Engineer: The target is a bacterial rhodanese domain-containing protein: MITETLQKLSPRSAYSYFDQRLKYEIGPMELKQRMDGKQSDFQLIDVRSRDSYKEGHIPGAKSVPYEEFNTLTWEFSEERENIVYCYSLTCQLAISAAKWLAERGYPVKMLVGGYDEWKKCGNPVDK

The starting design is a 64-residue minibinder: QSLLRRLRRRRRLRRARRYMRRMKRRAKRFIKRTGEGENSPRVQRMKRFYNAIYERMMHRIEHQ

Backbone model:
């Protein structure tokens, strides 16, 4: 039985969970600020389909569809933060992509809200 | 035992990432020397070749 691990949600556990979210997730406003400051310690990875990328993407993002991660590993940075994003807030691909990168020791964050939220915030897009 | 396995895994992951960094530098020098574009057929073949070796490293790490 796993009653102990499922039964208790303590304030220390909640602190740890939310602390980790702050470390590995980034919102559109913060990302925009980093881009405006011309910070070079990250790159953007668009894990949506290539067709979606062509229709519009975050400026400077690389098109690396999640299904092609094994054949496009060259595109990831071993030293710079790889910020992954998907279609929307509910897109599971971004979580899977971040996990894939973390398992391999790549520095990684996930953009909260994906491309949809980025656009809704009035941020720039490229084609 | 468990600790040692985790330390070996971390070391091997670092080696695999270091390999990829070295191969990226090698490809960059090749491009500079030959004048080829980054999307040329030869450069693309180099990328795929080095990527395949990296994936073999990852497979071994996951297997062990």
């Amino acid at each position: 039985m796993i009653t102990e691990t499922l039964q208790k949600l303590s304030p220390r556990s909640a602190y740890s969970y939310f602390d980790q979210r702050l470390k590995y997730e980034i919102g559109p406003m913060e990302l925009k600020q980093r881009m405006d400051g011309k910070q070079s310690d990250f790159q953007l990875i668009d894990v949506r389909s290539r067709d979606s990328y062509k229709e519009g993407h975050i400026p400077g993002a690389k098109s690396v569809p999640y299904e092609e991660f094994n054949t496009l590993t060259w595109e990831f940075s071993e030293e710079r933060e790889n910020i992954v994003y998907c279609y929307s807030l509910t897109c599971q691909l971004a979580i899977s992509a971040a996990k894939w990168l973390a398992e391999r020791g790549y520095p990684v964050k996930m953009l909260v809200g994906g491309y949809d939220e980025w656009k809704k915030c009035g941020n720039p897009v490229d084609k | 035992q468990s600790l040692l396995r985790r330390l070996r895994r971390r070391r091997r992951l670092r080696r695999a990432r270091r390999y990829m960094r070295r191969m990226k530098r090698r490809a960059k020098r090749f491009i500079k020397r030959t004048g080829e574009g980054e999307n040329s057929p030869r450069v693309q073949r180099m990328k795929r070749f080095y990527n395949a070796i990296y994936e073999r490293m990852m497979h071994r790490i996951e297997h062990q």

Where do they meet?

Analyst: Two binder helices lie across the target's Asn70 to Glu79 stretch and its neighboring Glu103 to Tyr106 stretch. The site offers the large ring of Trp74, exposed backbone for hydrogen bonds, and mixed charges, including Glu78 and Arg104. All structures and binding effects here are predictions, and none of these binders has been made or tested.

Engineer: What happens with the binder mutations Arg17Glu, Glu55Gly and Met58Ile?

Analyst: Predicted binding is weaker. In the starting binder, Arg17 hydrogen-bonds to the backbone of target Arg104 and Gly105. Glutamate cannot donate those bonds and may repel target Glu78. The candidate has no reliable pose, however, and the other mutations could also contribute.

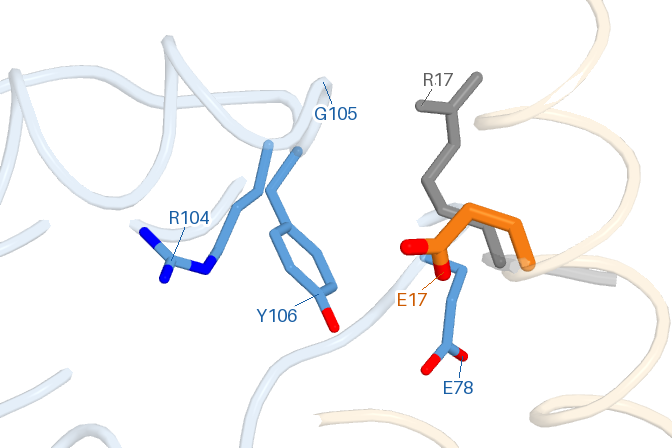
Arg17Glu is overlaid on the earlier pose, with the old side chain gray, the new one orange, and target Glu78, Arg104, Gly105 and Tyr106 blue. Each close-up shows one of several predicted models, with close polar atoms joined by dashes; the text goes by what most predictions agree on, which may be fewer bonds.

Engineer: How about Ala27Ser, Lys47Glu and Glu55Leu?

Analyst: This candidate ranks far lower than the start. Binder Ala27 and Lys47 originally rest against target Trp74, while binder Glu55 hydrogen-bonds to target Thr73. Leucine cannot make that bond, and serine and glutamate may suit the ring less well, though the new contacts are uncertain.

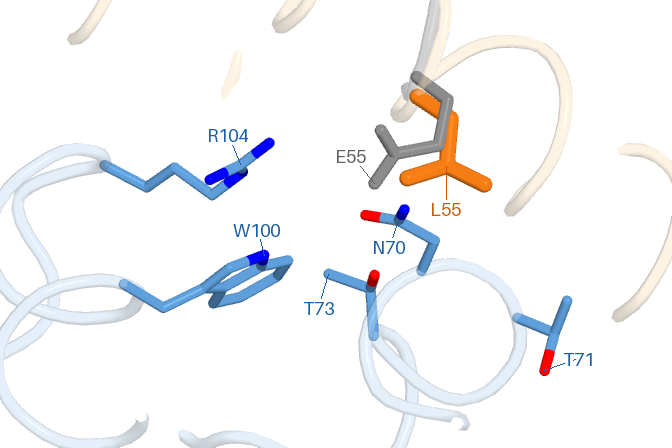
Glu55Leu is placed on the earlier pose near target Asn70, Thr71 and Thr73.

Engineer: And Arg9Lys, Ala27Leu and Tyr54Trp?

Analyst: The calculation disfavors them. Binder Tyr54 touches target Thr73 and hydrogen-bonds to target Tyr106. Tryptophan is bulkier and lacks the hydroxyl, while leucine might crowd target Trp74. Without a dependable pose, poor fit is only an inference.

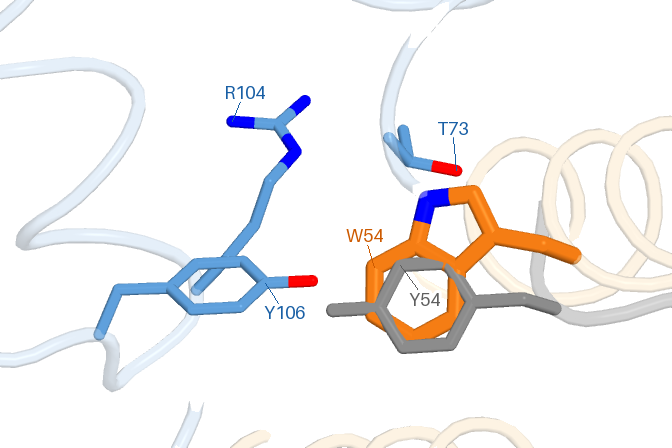
Tyr54Trp appears with target Thr73, Arg104 and Tyr106.

Engineer: What do Arg17Tyr, Met20Arg and Glu55Thr do?

Analyst: They reduce predicted binding, and the binder's placement becomes unclear. Binder Met20 normally lies against target Trp74 and Glu78. Arginine could in principle pair with that glutamate, but any benefit may be outweighed by giving up methionine's nonpolar packing and the backbone bonds of binder Arg17.

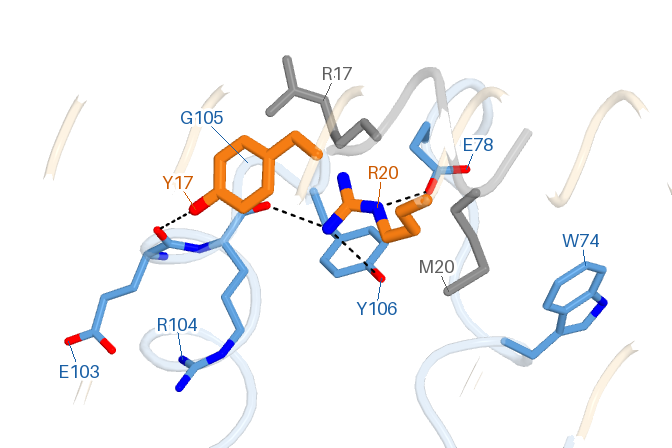
Arg17Tyr and Met20Arg are shown with target Trp74, Glu78, Arg104 and Gly105.

Engineer: What about Lys47Ile, Asn51Leu and Glu55Met?

Analyst: That candidate is predicted to bind much worse. Binder Asn51 starts out hydrogen-bonded to the backbone of target Asn70, Thr73 and Trp74. Leucine is similar in size but has no amide, so it could leave that backbone without a partner. No trustworthy pose is available to confirm this.

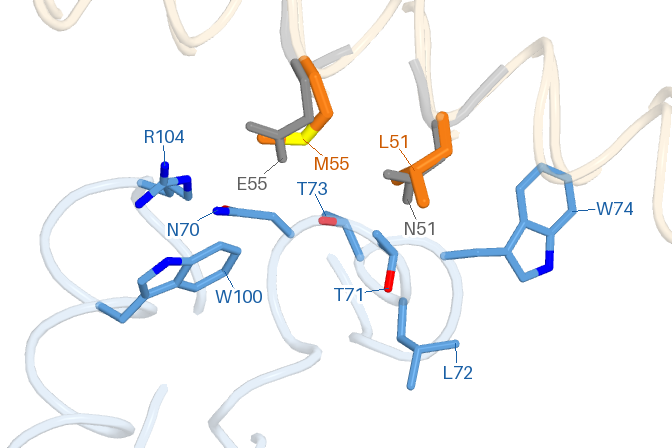
Asn51Leu and Glu55Met are overlaid on the earlier pose beside target Asn70 through Trp74.

Engineer: How do Arg17Tyr and Lys24Asp fare?

Analyst: Predicted binding is far weaker. Binder Lys24 lies along target Trp74, hydrogen-bonds to the backbone of target Trp74 and Phe76, and forms a salt bridge with target Glu78. Short, negative aspartate seems ill suited to all those jobs, although its own position is unresolved.

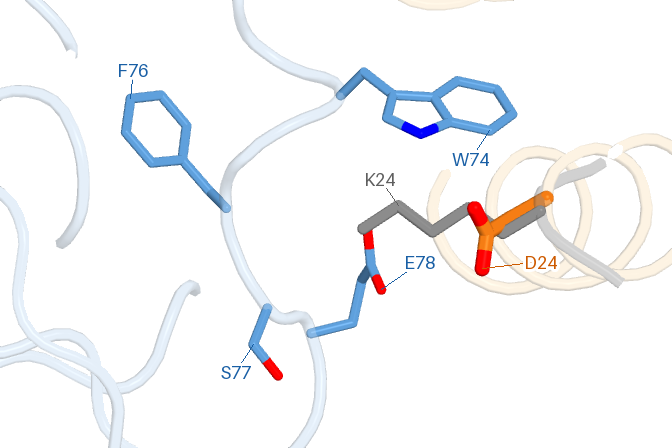
Lys24Asp is set on the earlier pose with target Trp74, Phe76 and Glu78.

Engineer: And Arg9Leu, Arg21Asn and Asn51Phe?

Analyst: They are strongly disfavored by the calculation, with no settled pose. In the start, binder Arg9 bonds to the backbone of target Glu103, and binder Arg21 pairs with target Glu79. Both positive charges disappear, and phenylalanine puts a large ring where the binder's small Asn51 amide meets the target backbone. Any of these could matter.

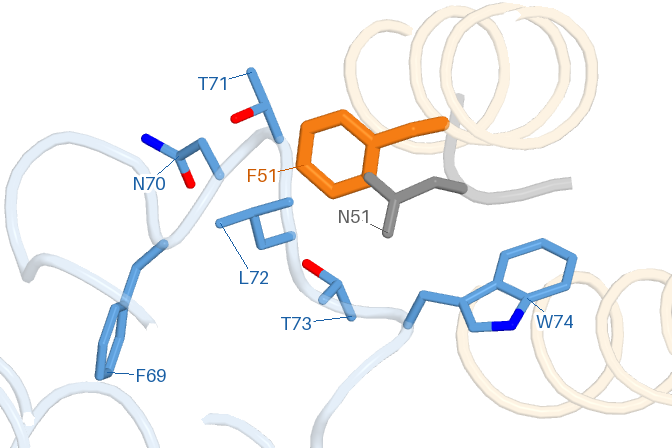
Asn51Phe appears beside target Phe69 through Trp74.

Engineer: What comes of Arg17Lys, Lys24Ile and Lys47Met?

Analyst: The candidate ranks much lower and cannot be placed reliably. Nonpolar side chains might still cover target Trp74, but isoleucine lacks the amino group that links binder Lys24 to the target's backbone and Glu78. That loss is a plausible cause.

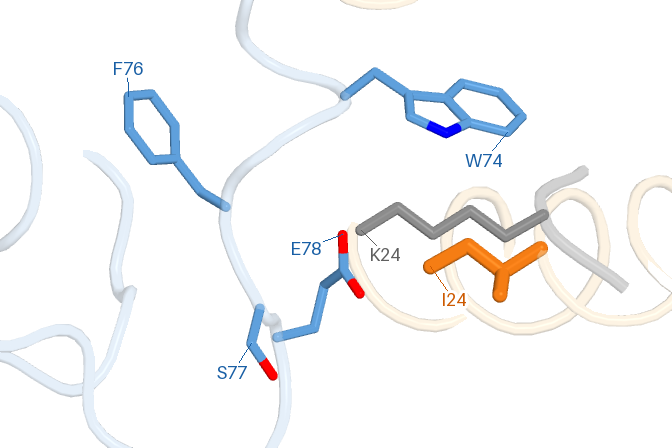
Lys24Ile is superimposed on the earlier pose near target Trp74, Phe76 and Glu78.

Engineer: How about Arg9Gln, Lys24Glu and Glu55Asp?

Analyst: Predicted binding falls sharply. Reversing the charge at binder position 24 would turn attraction to target Glu78 into repulsion. The other mutations shorten side chains that bond to target Glu103 and Thr73. The resulting arrangement is uncertain, and the start remains the best design so far.

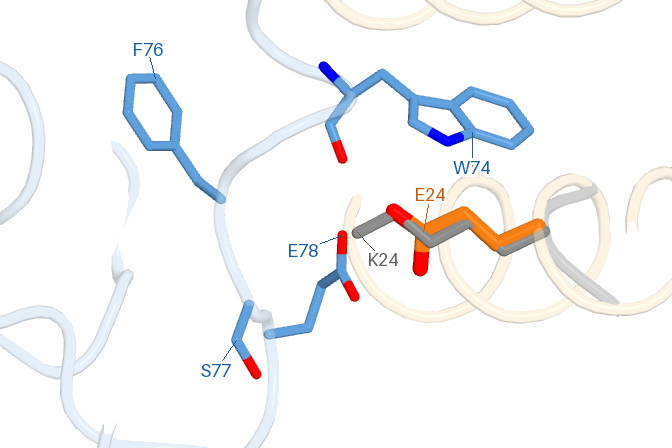
Lys24Glu is laid onto the earlier pose beside target Trp74, Phe76 and Glu78.

Engineer: What happens with Tyr19Phe and Glu55Pro?

Analyst: Predicted binding is much stronger, making this the best design so far. Binder position 19 has no lasting target contact before or after. Binder Pro55 gives up glutamate's bond to target Thr73 and only grazes target Asn70 and Thr71.

The pose also shifts. Binder Lys24 gains a bond to the backbone of target Thr73, while binder Met20 leaves target Trp74. Binder Arg17 loses its backbone bond to target Arg104 and instead lies against that residue, despite their like charges. Proline may reshape the helix so that the binder seats better, but neither mutation is isolated. Both carry forward.

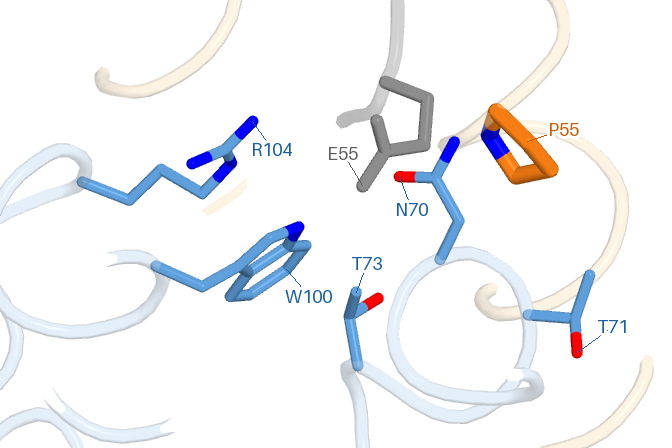
Glu55Pro is shown with target Asn70, Thr71 and Thr73.

Engineer: On that design, what do Arg17Asp, Lys47Phe and Pro55Glu do?

Analyst: They greatly reduce predicted binding. Restoring glutamate may undo the shifted seating, but the mutations also replace binder Arg17 against target Arg104 and binder Lys47 against target Trp74. With no credible pose, the cause stays open.

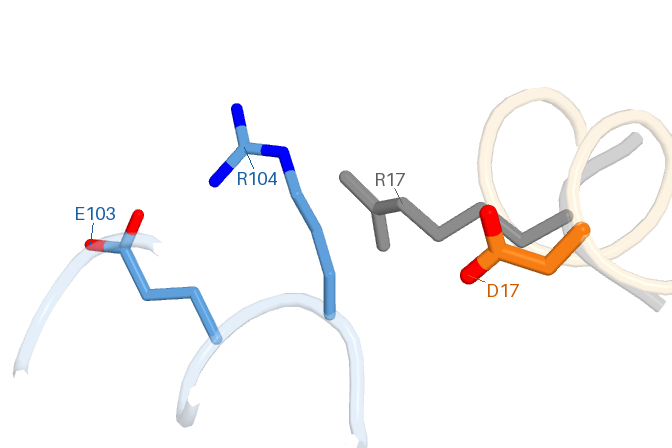
Arg17Asp is overlaid on the earlier pose near target Glu103 and Arg104.

Engineer: And Arg17Tyr, Ala27Trp and Tyr54Leu?

Analyst: This ranks far below the best design so far. Binder Tyr17 hydrogen-bonds to target Arg104, and binder Trp27 keeps contact with target Trp74. Binder Leu54, however, only brushes target Asn70 and Thr73, whereas tyrosine rests against Thr73. Lost packing there, or added bulk at binder position 27, may outweigh the new bond.

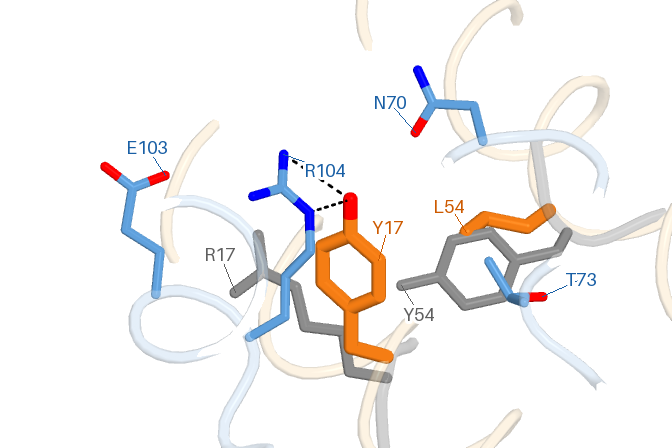
Arg17Tyr and Tyr54Leu appear with target Asn70, Thr73, Glu103 and Arg104.

Engineer: How do Lys24Leu, Arg25Lys and Tyr50Trp fare?

Analyst: The candidate is predicted to bind far worse. Binder Leu24 still touches target Trp74 but loses lysine's backbone bonds and salt bridge, and binder Ala27 comes off the ring. Binder Lys25 now reaches target Glu78 and Glu79, and binder Trp50 bonds to target Thr73. Those gains apparently cannot replace the polar anchoring by binder Lys24.

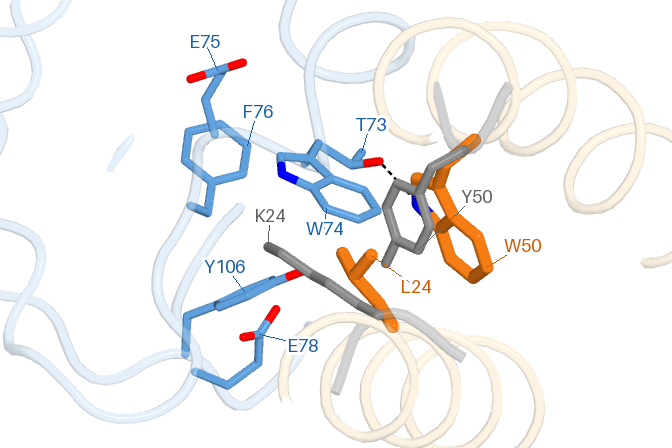
Lys24Leu and Tyr50Trp are drawn with target Thr73, Trp74, Phe76 and Glu78.

Engineer: What about Thr34Ala, Met57Leu and Ile61Val?

Analyst: Predicted binding improves, and all three join the best design so far. None of these binder positions steadily touches the target before or after, so contacts do not explain the gain. Alanine suits a helix better than threonine does, which might help indirectly.

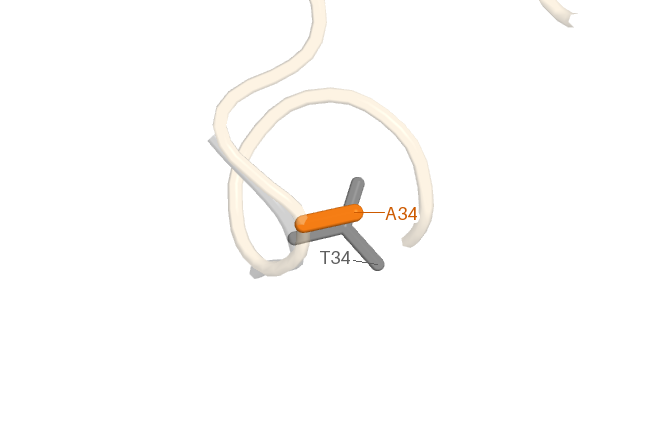
Thr34Ala is shown with no target residue near enough to draw.

Engineer: What follows from Leu4Ala and Tyr54His?

Analyst: The candidate ranks lower. Binder position 4 stays out of steady contact, and binder His54 touches target Thr73 as tyrosine does. Binder Lys24 loses its bond to that residue's backbone, yet binder Arg25 and Lys47 gain salt bridges to target Glu79 and Glu75, respectively. These mixed changes give no clear explanation.

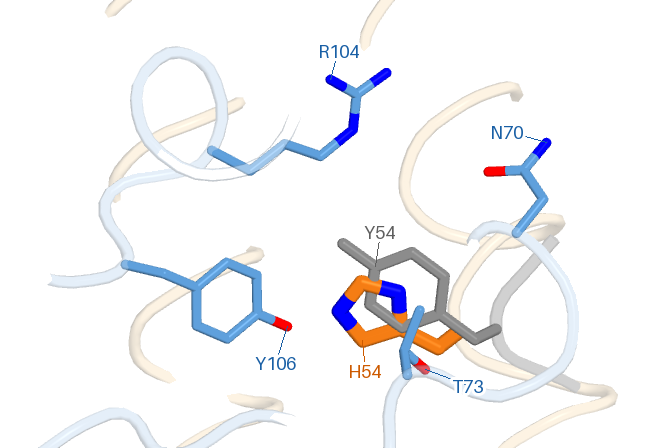
Tyr54His appears with target Asn70, Thr73, Arg104 and Tyr106.

Engineer: And Tyr54His with Arg56Met and His63Ala?

Analyst: Predicted binding is weaker than for the best design so far. Binder positions 56 and 63 make no persistent target contact, and binder His54 again simply rests on target Thr73. Binder Asn51 gains a backbone bond to target Thr71, while binder Lys24 loses its own to target Thr73. In this pose, the smaller ring may offer less packing without adding bonds.

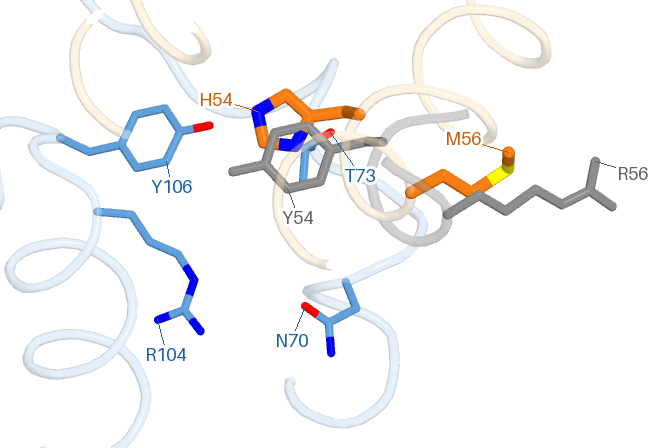
Tyr54His and Arg56Met are shown with target Asn70, Thr73, Arg104 and Tyr106.

Engineer: How about Tyr54His with Arg17Met and Glu36Leu?

Analyst: The calculation favors this combination, so it is kept. Binder Met17 lies against target Arg104 and Tyr106 without arginine's repelling charge. Binder His54 now hydrogen-bonds to target Asn70 and Arg104 and nestles against target Asn70, Thr73 and Trp100. The binder's loop position 36 still has no steady contact. Binder Arg9 gains a salt bridge to target Glu103, though it also nears the positive target Arg104.

Binder Lys24 loses its bond to target Thr73 here too, so that loss alone is unlikely to explain the other histidine outcomes. Methionine may let histidine settle into a better position, but the individual effects are not separated.

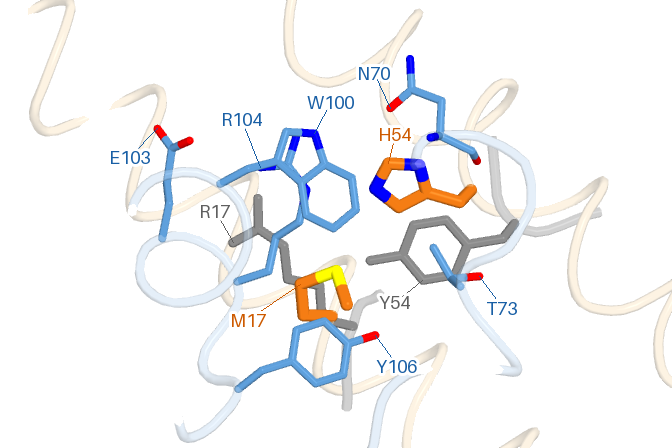
Tyr54His and Arg17Met appear with target Asn70, Thr73, Trp100, Arg104 and Tyr106.

Engineer: Which design is best overall?

Analyst: That candidate, which is predicted to bind far better than the start. It carries Arg17Met, Tyr19Phe, Thr34Ala, Glu36Leu, Tyr54His, Glu55Pro, Met57Leu and Ile61Val.

Its sequence is: QSLLRRLRRRRRLRRAMRFMRRMKRRAKRFIKRAGLGENSPRVQRMKRFYNAIHPRLMHRVEHQ

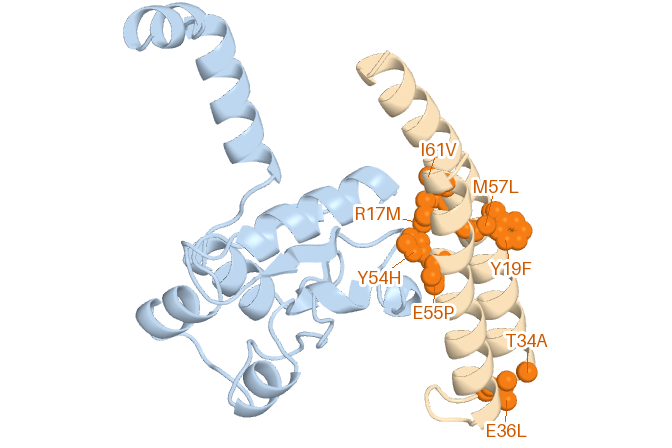
The whole final complex shows the target in pale blue, the binder in pale orange, and side chains that differ from the start as orange spheres.

Engineer: What does this target want from a binder?

Analyst: The predictions favor packing around target Trp74 together with hydrogen bonds to the nearby backbone. Binder Ala27, Lys28, Ile31, Lys47 and Tyr50 surround that residue. Binder Lys24 supplies a long, positive side chain that reaches both the backbone and target Glu78, while binder Asn51 supplies a compact amide. Every candidate replacing binder Lys24, Lys47 or Asn51 ranks far lower, although each carries other mutations too.

Around target Arg104, the predictions favor uncharged, flexible methionine at binder position 17 alongside hydrogen-bonding histidine at 54, with binder Arg9 and Leu13 engaging target Glu103. They also favor proline at binder position 55 in company with phenylalanine at 19.

The combinations they disfavor put acidic or purely nonpolar side chains at binder position 24, nonpolar ones at 51, acids or tyrosine at 17, or bulk at 27. Histidine at binder position 54 is also disfavored in the candidates that keep Arg17, so those positions are best considered together.